# Substitutions in a helical minibinder against a Ferrovibrio TIGR02444 family protein

The target is a TIGR02444 family protein from Ferrovibrio sp., and the sequence used may be a single domain of it.

Target sequence: MSITGTGFWSFSTAIYTRPGVAEAVLSLQDLHGADVNLVLFCFWRARLGLSNWAPGEMQRAIDVLKPVNAVLLPYRQARRALKNMVLEDDSLQPLYDDTIELELRIEAQAQLALEPMAQLSHALSHFGGKADEMAAAVRHLAEYTATLPNAGREADVLALQLLRAVYTADPALPGQ

The site is a mostly helical surface formed by two stretches of the target, Gly129 to Arg139 and Arg153 to Thr168. The binder is a 67-residue helical miniprotein.

Starting design: MSITEIAIKEMFELLEDIKEDKEEGEDYSAILDYLKRYADILEEDAEDEEDIEDLKEFKEFFEEVIE

Folding the sequences together gives this model.
Amino acid sequence: MSITGTGFWSFSTAIYTRPGVAEAVLSLQDLHGADVNLVLFCFWRARLGLSNWAPGEMQRAIDVLKPVNAVLLPYRQARRALKNMVLEDDSLQPLYDDTIELELRIEAQAQLALEPMAQLSHALSHFGGKADEMAAAVRHLAEYTATLPNAGREADVLALQLLRAVYTADPALPGQ
Amino acid sequence: MSITEIAIKEMFELLEDIKEDKEEGEDYSAILDYLKRYADILEEDAEDEEDIEDLKEFKEFFEEVIE
């Protein structure tokens, strides 16, 4: 079974490809130190009907990702150096493509580590529609972004832009 | 645009989106409470007269939406 076929991974891919979402998430990462997987996890928890972070739960999620993130940071630096070499010699493109594939498999491990932390909280017997999911996403995301080393107005704006991009941006095209 | 101006713009657009959807029985009270609380935070820190006026206008629109 592909490790990229999990429910959280499939959900993450679906929202990440919506217009504006990748840009906002990467800005939170690059400018404010957010973990992309934790940002996406906030939306996943909201999709599952979790109203907010339980006490200590967000910190445990952050802690669970530390081993994977310790690998990912230097890995991305090496990959970016290889991309610069490809600009000079495009015969290296297949090697670079392999590094992207491996990076995605490492990202999938981060999501596999997070996913069990949300599954046991389906105690909510009823979850309303879009408005309830949006409210839960806001509560999760606001709490997470407040912990970032560069928390502040700029991070809040990106979170609002992200919320809009996930829930109110370009609706799915009509069926057929 | 300053960061505060951008935040106020995004808040207006989100509130507008909620107003358009609210007609069909969705309960937006929790996210509306968030927007109100955030507007209060921005108002507390606002220094620019235009931002202060825009936040006042936002709060008037907010009251219209929650009617």

All structures and outcomes here come from a structural model and have not been verified by experiment. Each mutant is built on, and compared with, the best design so far, called the reference. The first reference is the starting design, which the model cannot place reliably on the target.

## 1. A7R and E10W

With A7R and E10W, both in the binder's first helix, the mutant is predicted to bind more weakly. A small side chain becomes long and positive, and an acidic one becomes a bulky aromatic. Neither design docks reliably, so no contact explains the loss, and both substitutions are dropped.

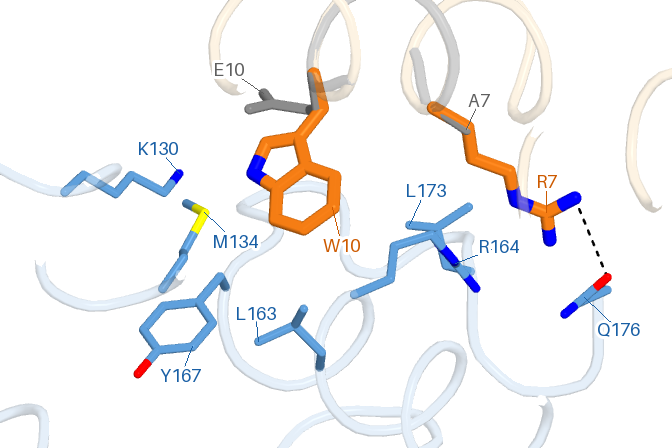
A7R and E10W near target Met134, Leu163, Arg164 and Tyr167, with the old binder laid onto the new pose; old side chains are gray, new ones orange and target residues blue. In every panel, a dashed line is a polar contact in that particular model; some don't hold up in repeat predictions, and the text doesn't count them.

## 2. I3V and Y34F

Combining I3V in helix 1 with Y34F in helix 2 gives what is expected to be a weaker binder. The substitutions remove a methyl group and a hydroxyl, respectively. The placement remains uncertain, and the cost cannot be assigned to either one.

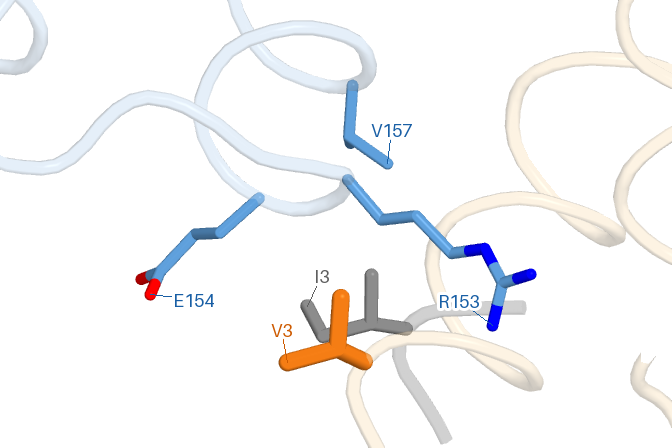
I3V with target Arg153, Glu154 and Val157.

## 3. E13Q, I31L and D45L

The mutant carrying E13Q, I31L and D45L is predicted to bind more weakly. It gives up a negative charge in each of the first two helices and changes the branching at binder position 31 in helix 2. With no dependable model of the complex, the cause is unresolved, and the reference stands.

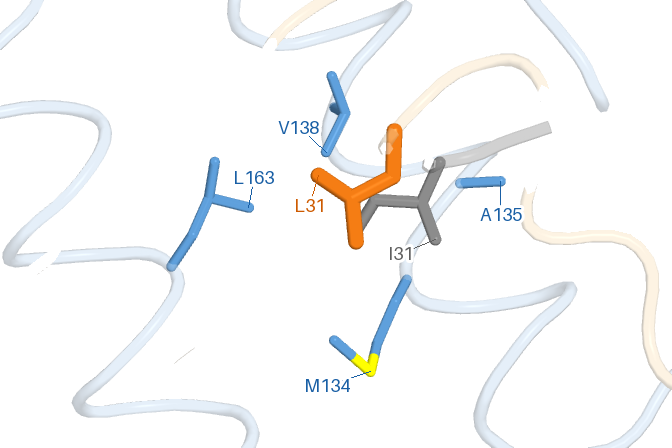
I31L with target Met134, Ala135, Val138 and Leu163.

## 4. I31V

I31V alone leaves predicted binding about the same. Valine keeps the β-branched shape of isoleucine with one carbon fewer. The binder still finds no settled position, so this says little about fit at an interface, and the substitution is not adopted here.

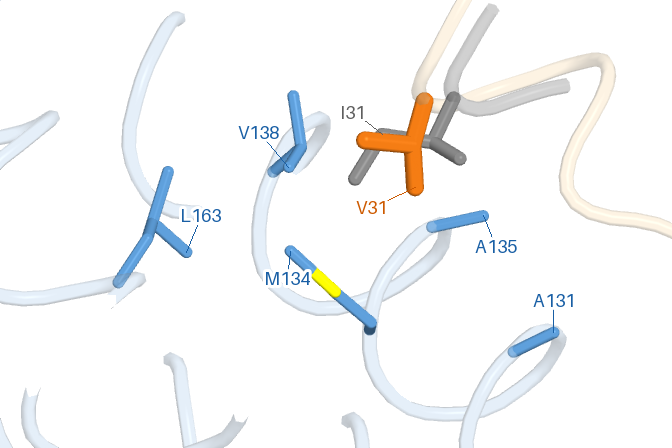
I31V with target Ala131, Met134, Ala135, Val138 and Leu163.

## 5. E13R

The E13R mutant is expected to be a weaker binder. Reversing this charge in helix 1 could be unfavorable against a site with several basic residues, though there are no reliable contacts to confirm that. The binder keeps Glu13.

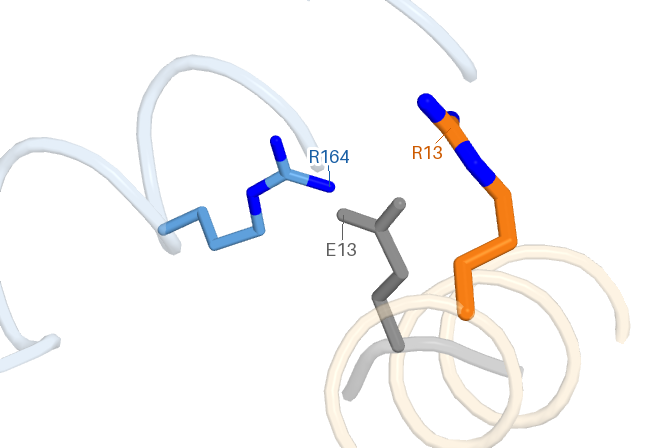
E13R with target Arg164.

## 6. I31M

With I31M, the design is predicted to bind more weakly. Methionine is longer and more flexible than isoleucine, and like the leucine tried earlier it lacks a β-branch. Whether that matters is unclear while the docking is uncertain, and Ile31 stays.

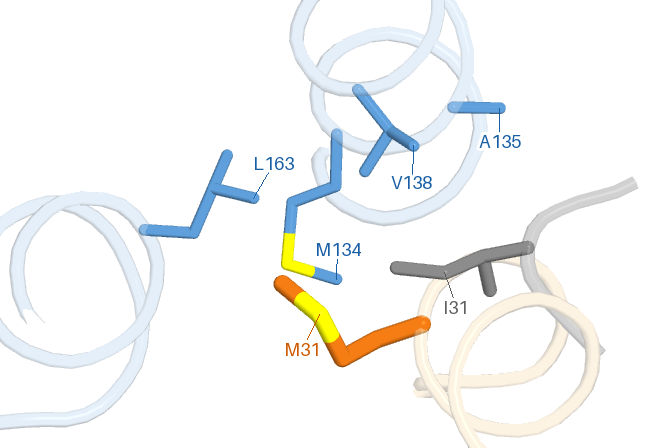
I31M with target Met134, Ala135, Val138 and Leu163.

## 7. E26I

E26I, in the loop between the binder's first two helices, yields a mutant that is expected to be a weaker binder. Isoleucine removes both the charge and the side-chain hydrogen-bond acceptors of glutamate. Again no trustworthy interface is available to explain the result, and the reference is unchanged.

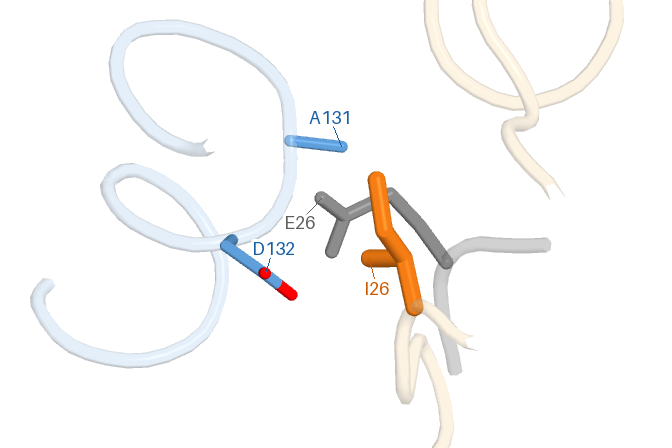
E26I near target Ala131 and Asp132, with the old binder laid onto the new pose.

## 8. Y28W

The Y28W mutant, altered in the same loop, is predicted to bind far more tightly. The binder now takes up a defined position, with Trp28 lying against target Lys130, Ala131 and Met134.

An indole offers a broader nonpolar face than the tyrosine ring. It plausibly anchors the loop by covering the alanine, the methionine and the aliphatic part of the lysine together. This mutant becomes the reference.

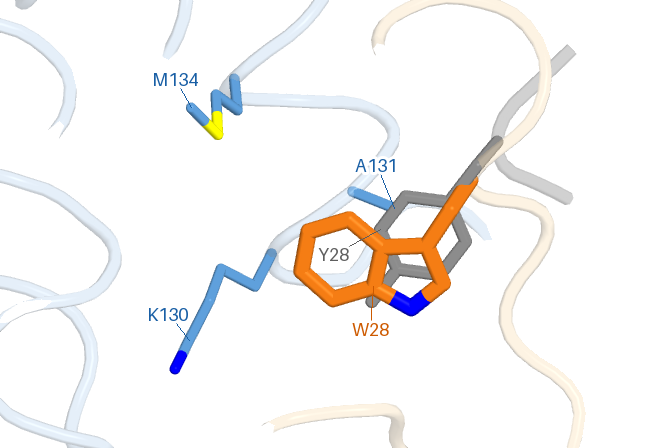
Y28W with target Lys130, Ala131 and Met134.

## 9. D17F

D17F in helix 1 is expected to make a stronger binder. Asp17 in the reference contacts target Arg164 and Thr168, forming a salt bridge with the first and a hydrogen bond with the second. Phe17 gives up those polar interactions and rests against Lys130 and Thr168.

Elsewhere, binder Ala7 gains contact with target Val157, Glu10 with Arg164, and Glu26 with Lys130. The hydrogen bonds from binder Glu10 to Gln161 and Tyr38 to Asp156 disappear, as does the salt bridge from Asp21 to Lys130. Nonpolar packing appears to be worth more here than the polar pairs lost, perhaps because exposed pairs must compete with water. D17F is carried forward.

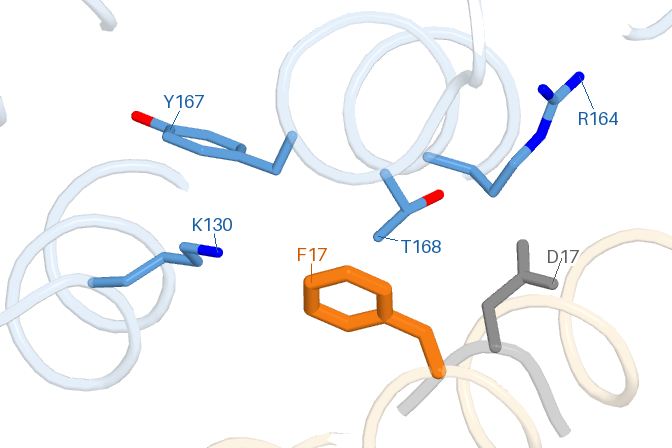
D17F with target Lys130, Arg164, Tyr167 and Thr168.

## 10. E13K

With E13K, the binder is predicted to bind more weakly. Glu13 lies against target Arg164 and forms a salt bridge with it. Lys13 still touches the arginine but brings a positive charge next to it. Binder Leu14 also loses contact with Met134, while Glu26 and Trp28 both lose Lys130.

Trading attraction for repulsion is the likely cause, which would fit the earlier E13R result too. Glu13 is retained.

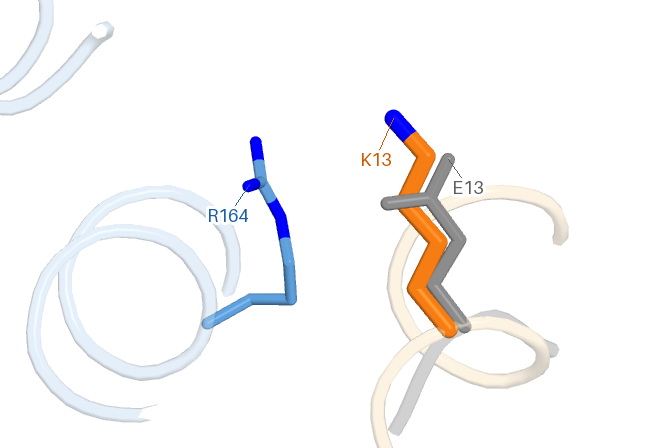
E13K with target Arg164.

## 11. M11I and Y38Q

Together, M11I in helix 1 and Y38Q in helix 2 give a design expected to be a stronger binder. Ile11 touches target Leu160, as Met11 does in the reference. Tyr38 lies against Asp156 and Leu160, whereas Gln38 has no persistent partner on the target. Binder Leu14 loses Met134, and Lys9 comes close to the similarly charged Arg164.

These contacts do not account for the gain. A less flexible side chain at position 11 or less bulk at 38 might help, but neither substitution is tested alone. Both enter the reference.

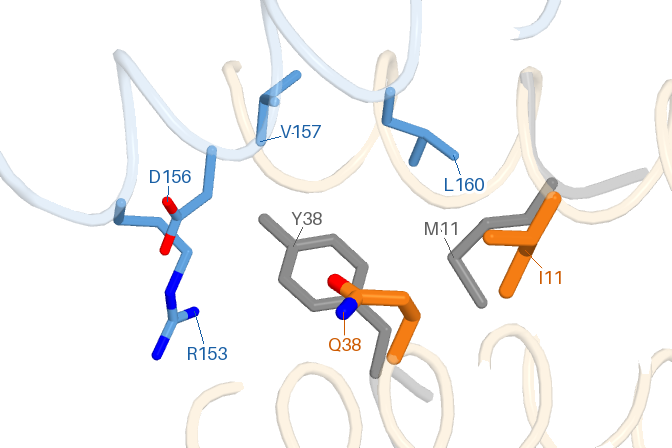
M11I and Y38Q with target Arg153, Asp156, Val157 and Leu160.

## 12. I41L

Predicted binding is essentially unchanged by I41L in helix 2. Either side chain only grazes target Arg153, and binder Ile3 loses its contact with that arginine in the mutant. Swapping isomers at such a peripheral position seems to matter little, and the reference keeps Ile41.

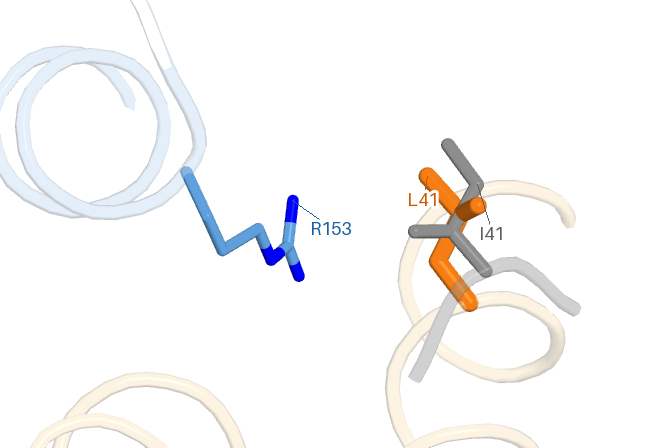
I41L with target Arg153.

## 13. E10R and I41L

When E10R accompanies I41L, the mutant is predicted to bind far more weakly. In the reference, binder Glu10 sits against target Leu160 and Gln161 and forms a salt bridge with Arg164. The mutant can no longer be placed reliably at all.

Since I41L alone makes little difference on this same reference, E10R is the likely cause. It would replace the salt bridge with two arginines facing each other. The pair is discarded.

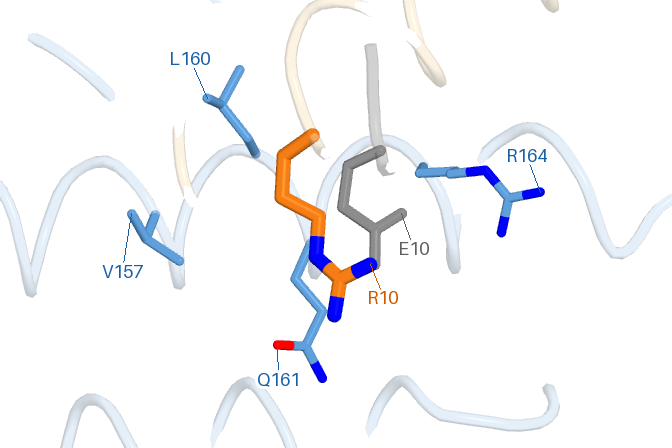
E10R with target Val157, Leu160, Gln161 and Arg164.

## 14. I11T, L14N and E26L

The combination of I11T, L14N and E26L is expected to be a far weaker binder. In the reference, helix 1 residues Ile11 and Leu14 contact target Leu160 and Arg164, respectively. Loop residue Glu26 lies against Gly129 and Ala131 and hydrogen-bonds to the backbone of Lys130 and Ala131.

The mutant has no dependable binding geometry. It makes two nonpolar contact residues polar and puts a side chain that cannot hydrogen-bond at position 26. Any of these could be responsible, and none is kept.

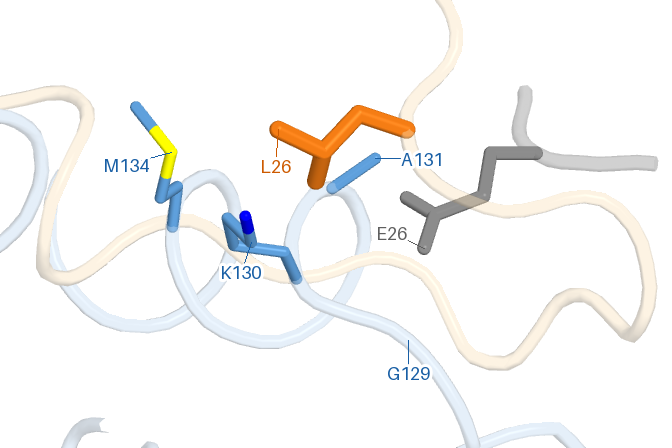
E26L near target Gly129, Lys130, Ala131 and Met134, with the mutant laid onto the reference's pose.

## 15. L14Q, E26A and W28V

With L14Q, E26A and W28V, the design is predicted to bind far more weakly, and its placement becomes uncertain. Gln14 is polar where Leu14 offers a nonpolar surface to target Arg164. Ala26 lacks the carboxylate to accept backbone hydrogen bonds, and Val28 is probably too small to span Lys130, Ala131 and Met134.

Losing the tryptophan is an obvious suspect given Y28W, but the three effects cannot be separated. The reference stands.

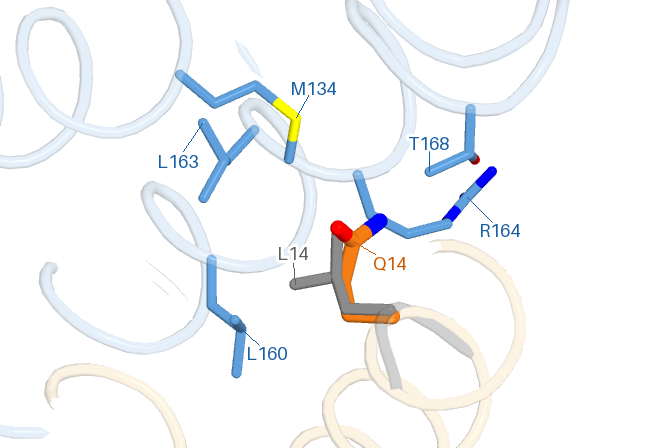
L14Q near target Met134, Leu160, Leu163, Arg164 and Thr168, with the mutant laid onto the reference's pose.

## 16. E49P

E49P in helix 3 is predicted to bind about as tightly as the reference. Neither residue makes lasting contact with the target. Proline often disrupts helices, but it appears tolerated at this position near the start of one. It is not adopted.

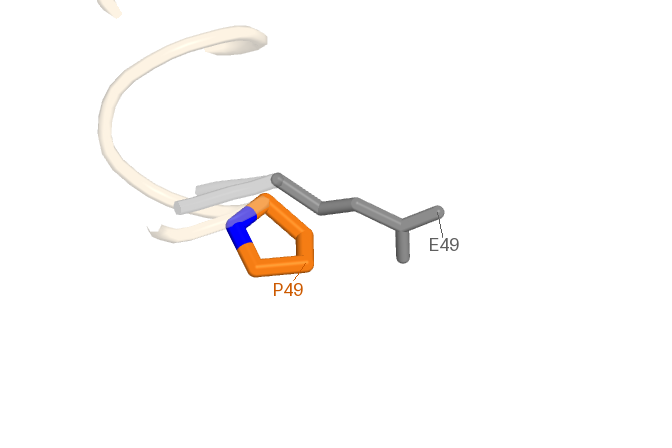
E49P, with no target residue close enough to be drawn.

## 17. A7G, I31V and I41L

The mutant with A7G, I31V and I41L is expected to be a stronger binder. Ala7 rests on target Val157, whereas Gly7 only brushes Val157 and Leu160. Val31 keeps the contacts of Ile31 with Met134 and Ala135. Position 41 goes from grazing Arg153 to lying against it, with a backbone hydrogen bond, and binder Gln38 gains contact with Leu160.

Smaller side chains may let the helices settle closer to the target. I31V and I41L each make little difference alone in earlier references, but A7G is never isolated, so the gain belongs to the combination. All three are kept.

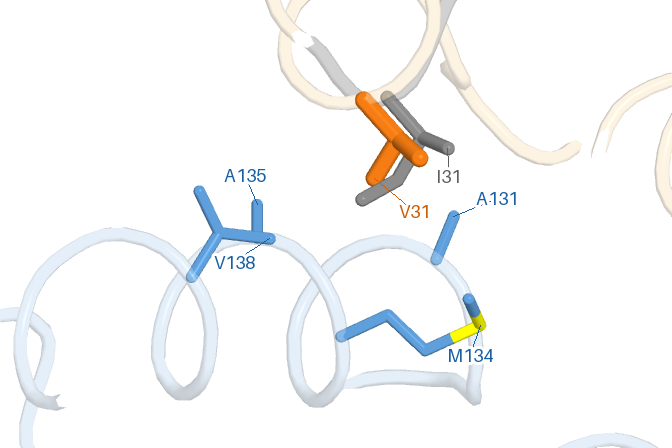
I31V with target Ala131, Met134, Ala135 and Val138.

## What the predictions favor for this target

That last mutant is the best design overall, carrying A7G, M11I, D17F, Y28W, I31V, Y38Q and I41L. It has a confidently modelled interface and is predicted to bind far more tightly than the starting design.

Final design: MSITEIGIKEIFELLEFIKEDKEEGEDWSAVLDYLKRQADLLEEDAEDEEDIEDLKEFKEFFEEVIE

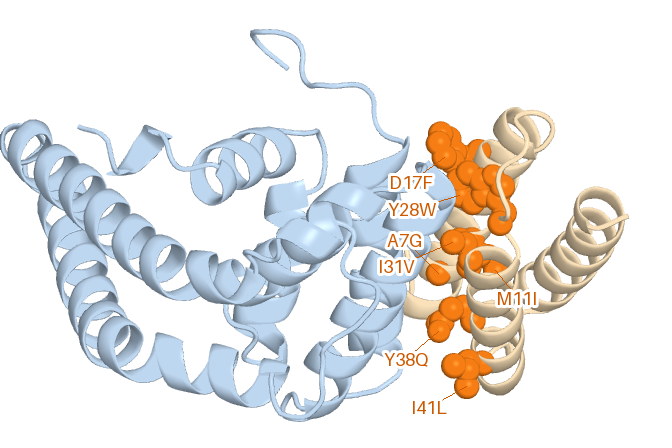
The final complex, with the target pale blue, the binder pale orange and side chains that differ from the start as orange spheres.

The predictions most clearly favor aromatic side chains around target Lys130: tryptophan at binder position 28, which also covers Ala131 and Met134, and phenylalanine at 17, which also reaches Thr168. Beside them, binder Glu26 hydrogen-bonds to the target backbone. They also favor glutamates at binder positions 10 and 13, both paired with target Arg164. Binder Asp45 forms a similar salt bridge with Arg153, though it is never varied alone.

The remaining packing comes mainly from binder Ile3 and Ile6 on target Val157, Ile11 and Gln38 on Leu160, Leu14 on Arg164, Val31 on Met134 and Ala135, Tyr34 on Val138, Leu160 and Leu163, and Leu41 on Arg153. Compact residues at binder positions 7 and 31 fit the best model, although their separate contributions are unknown.

The predictions argue against positive charge at binder positions 10 and 13. On less direct evidence, they also disfavor replacing Glu26 with a nonpolar residue, making positions 11 and 14 polar, and shrinking Trp28.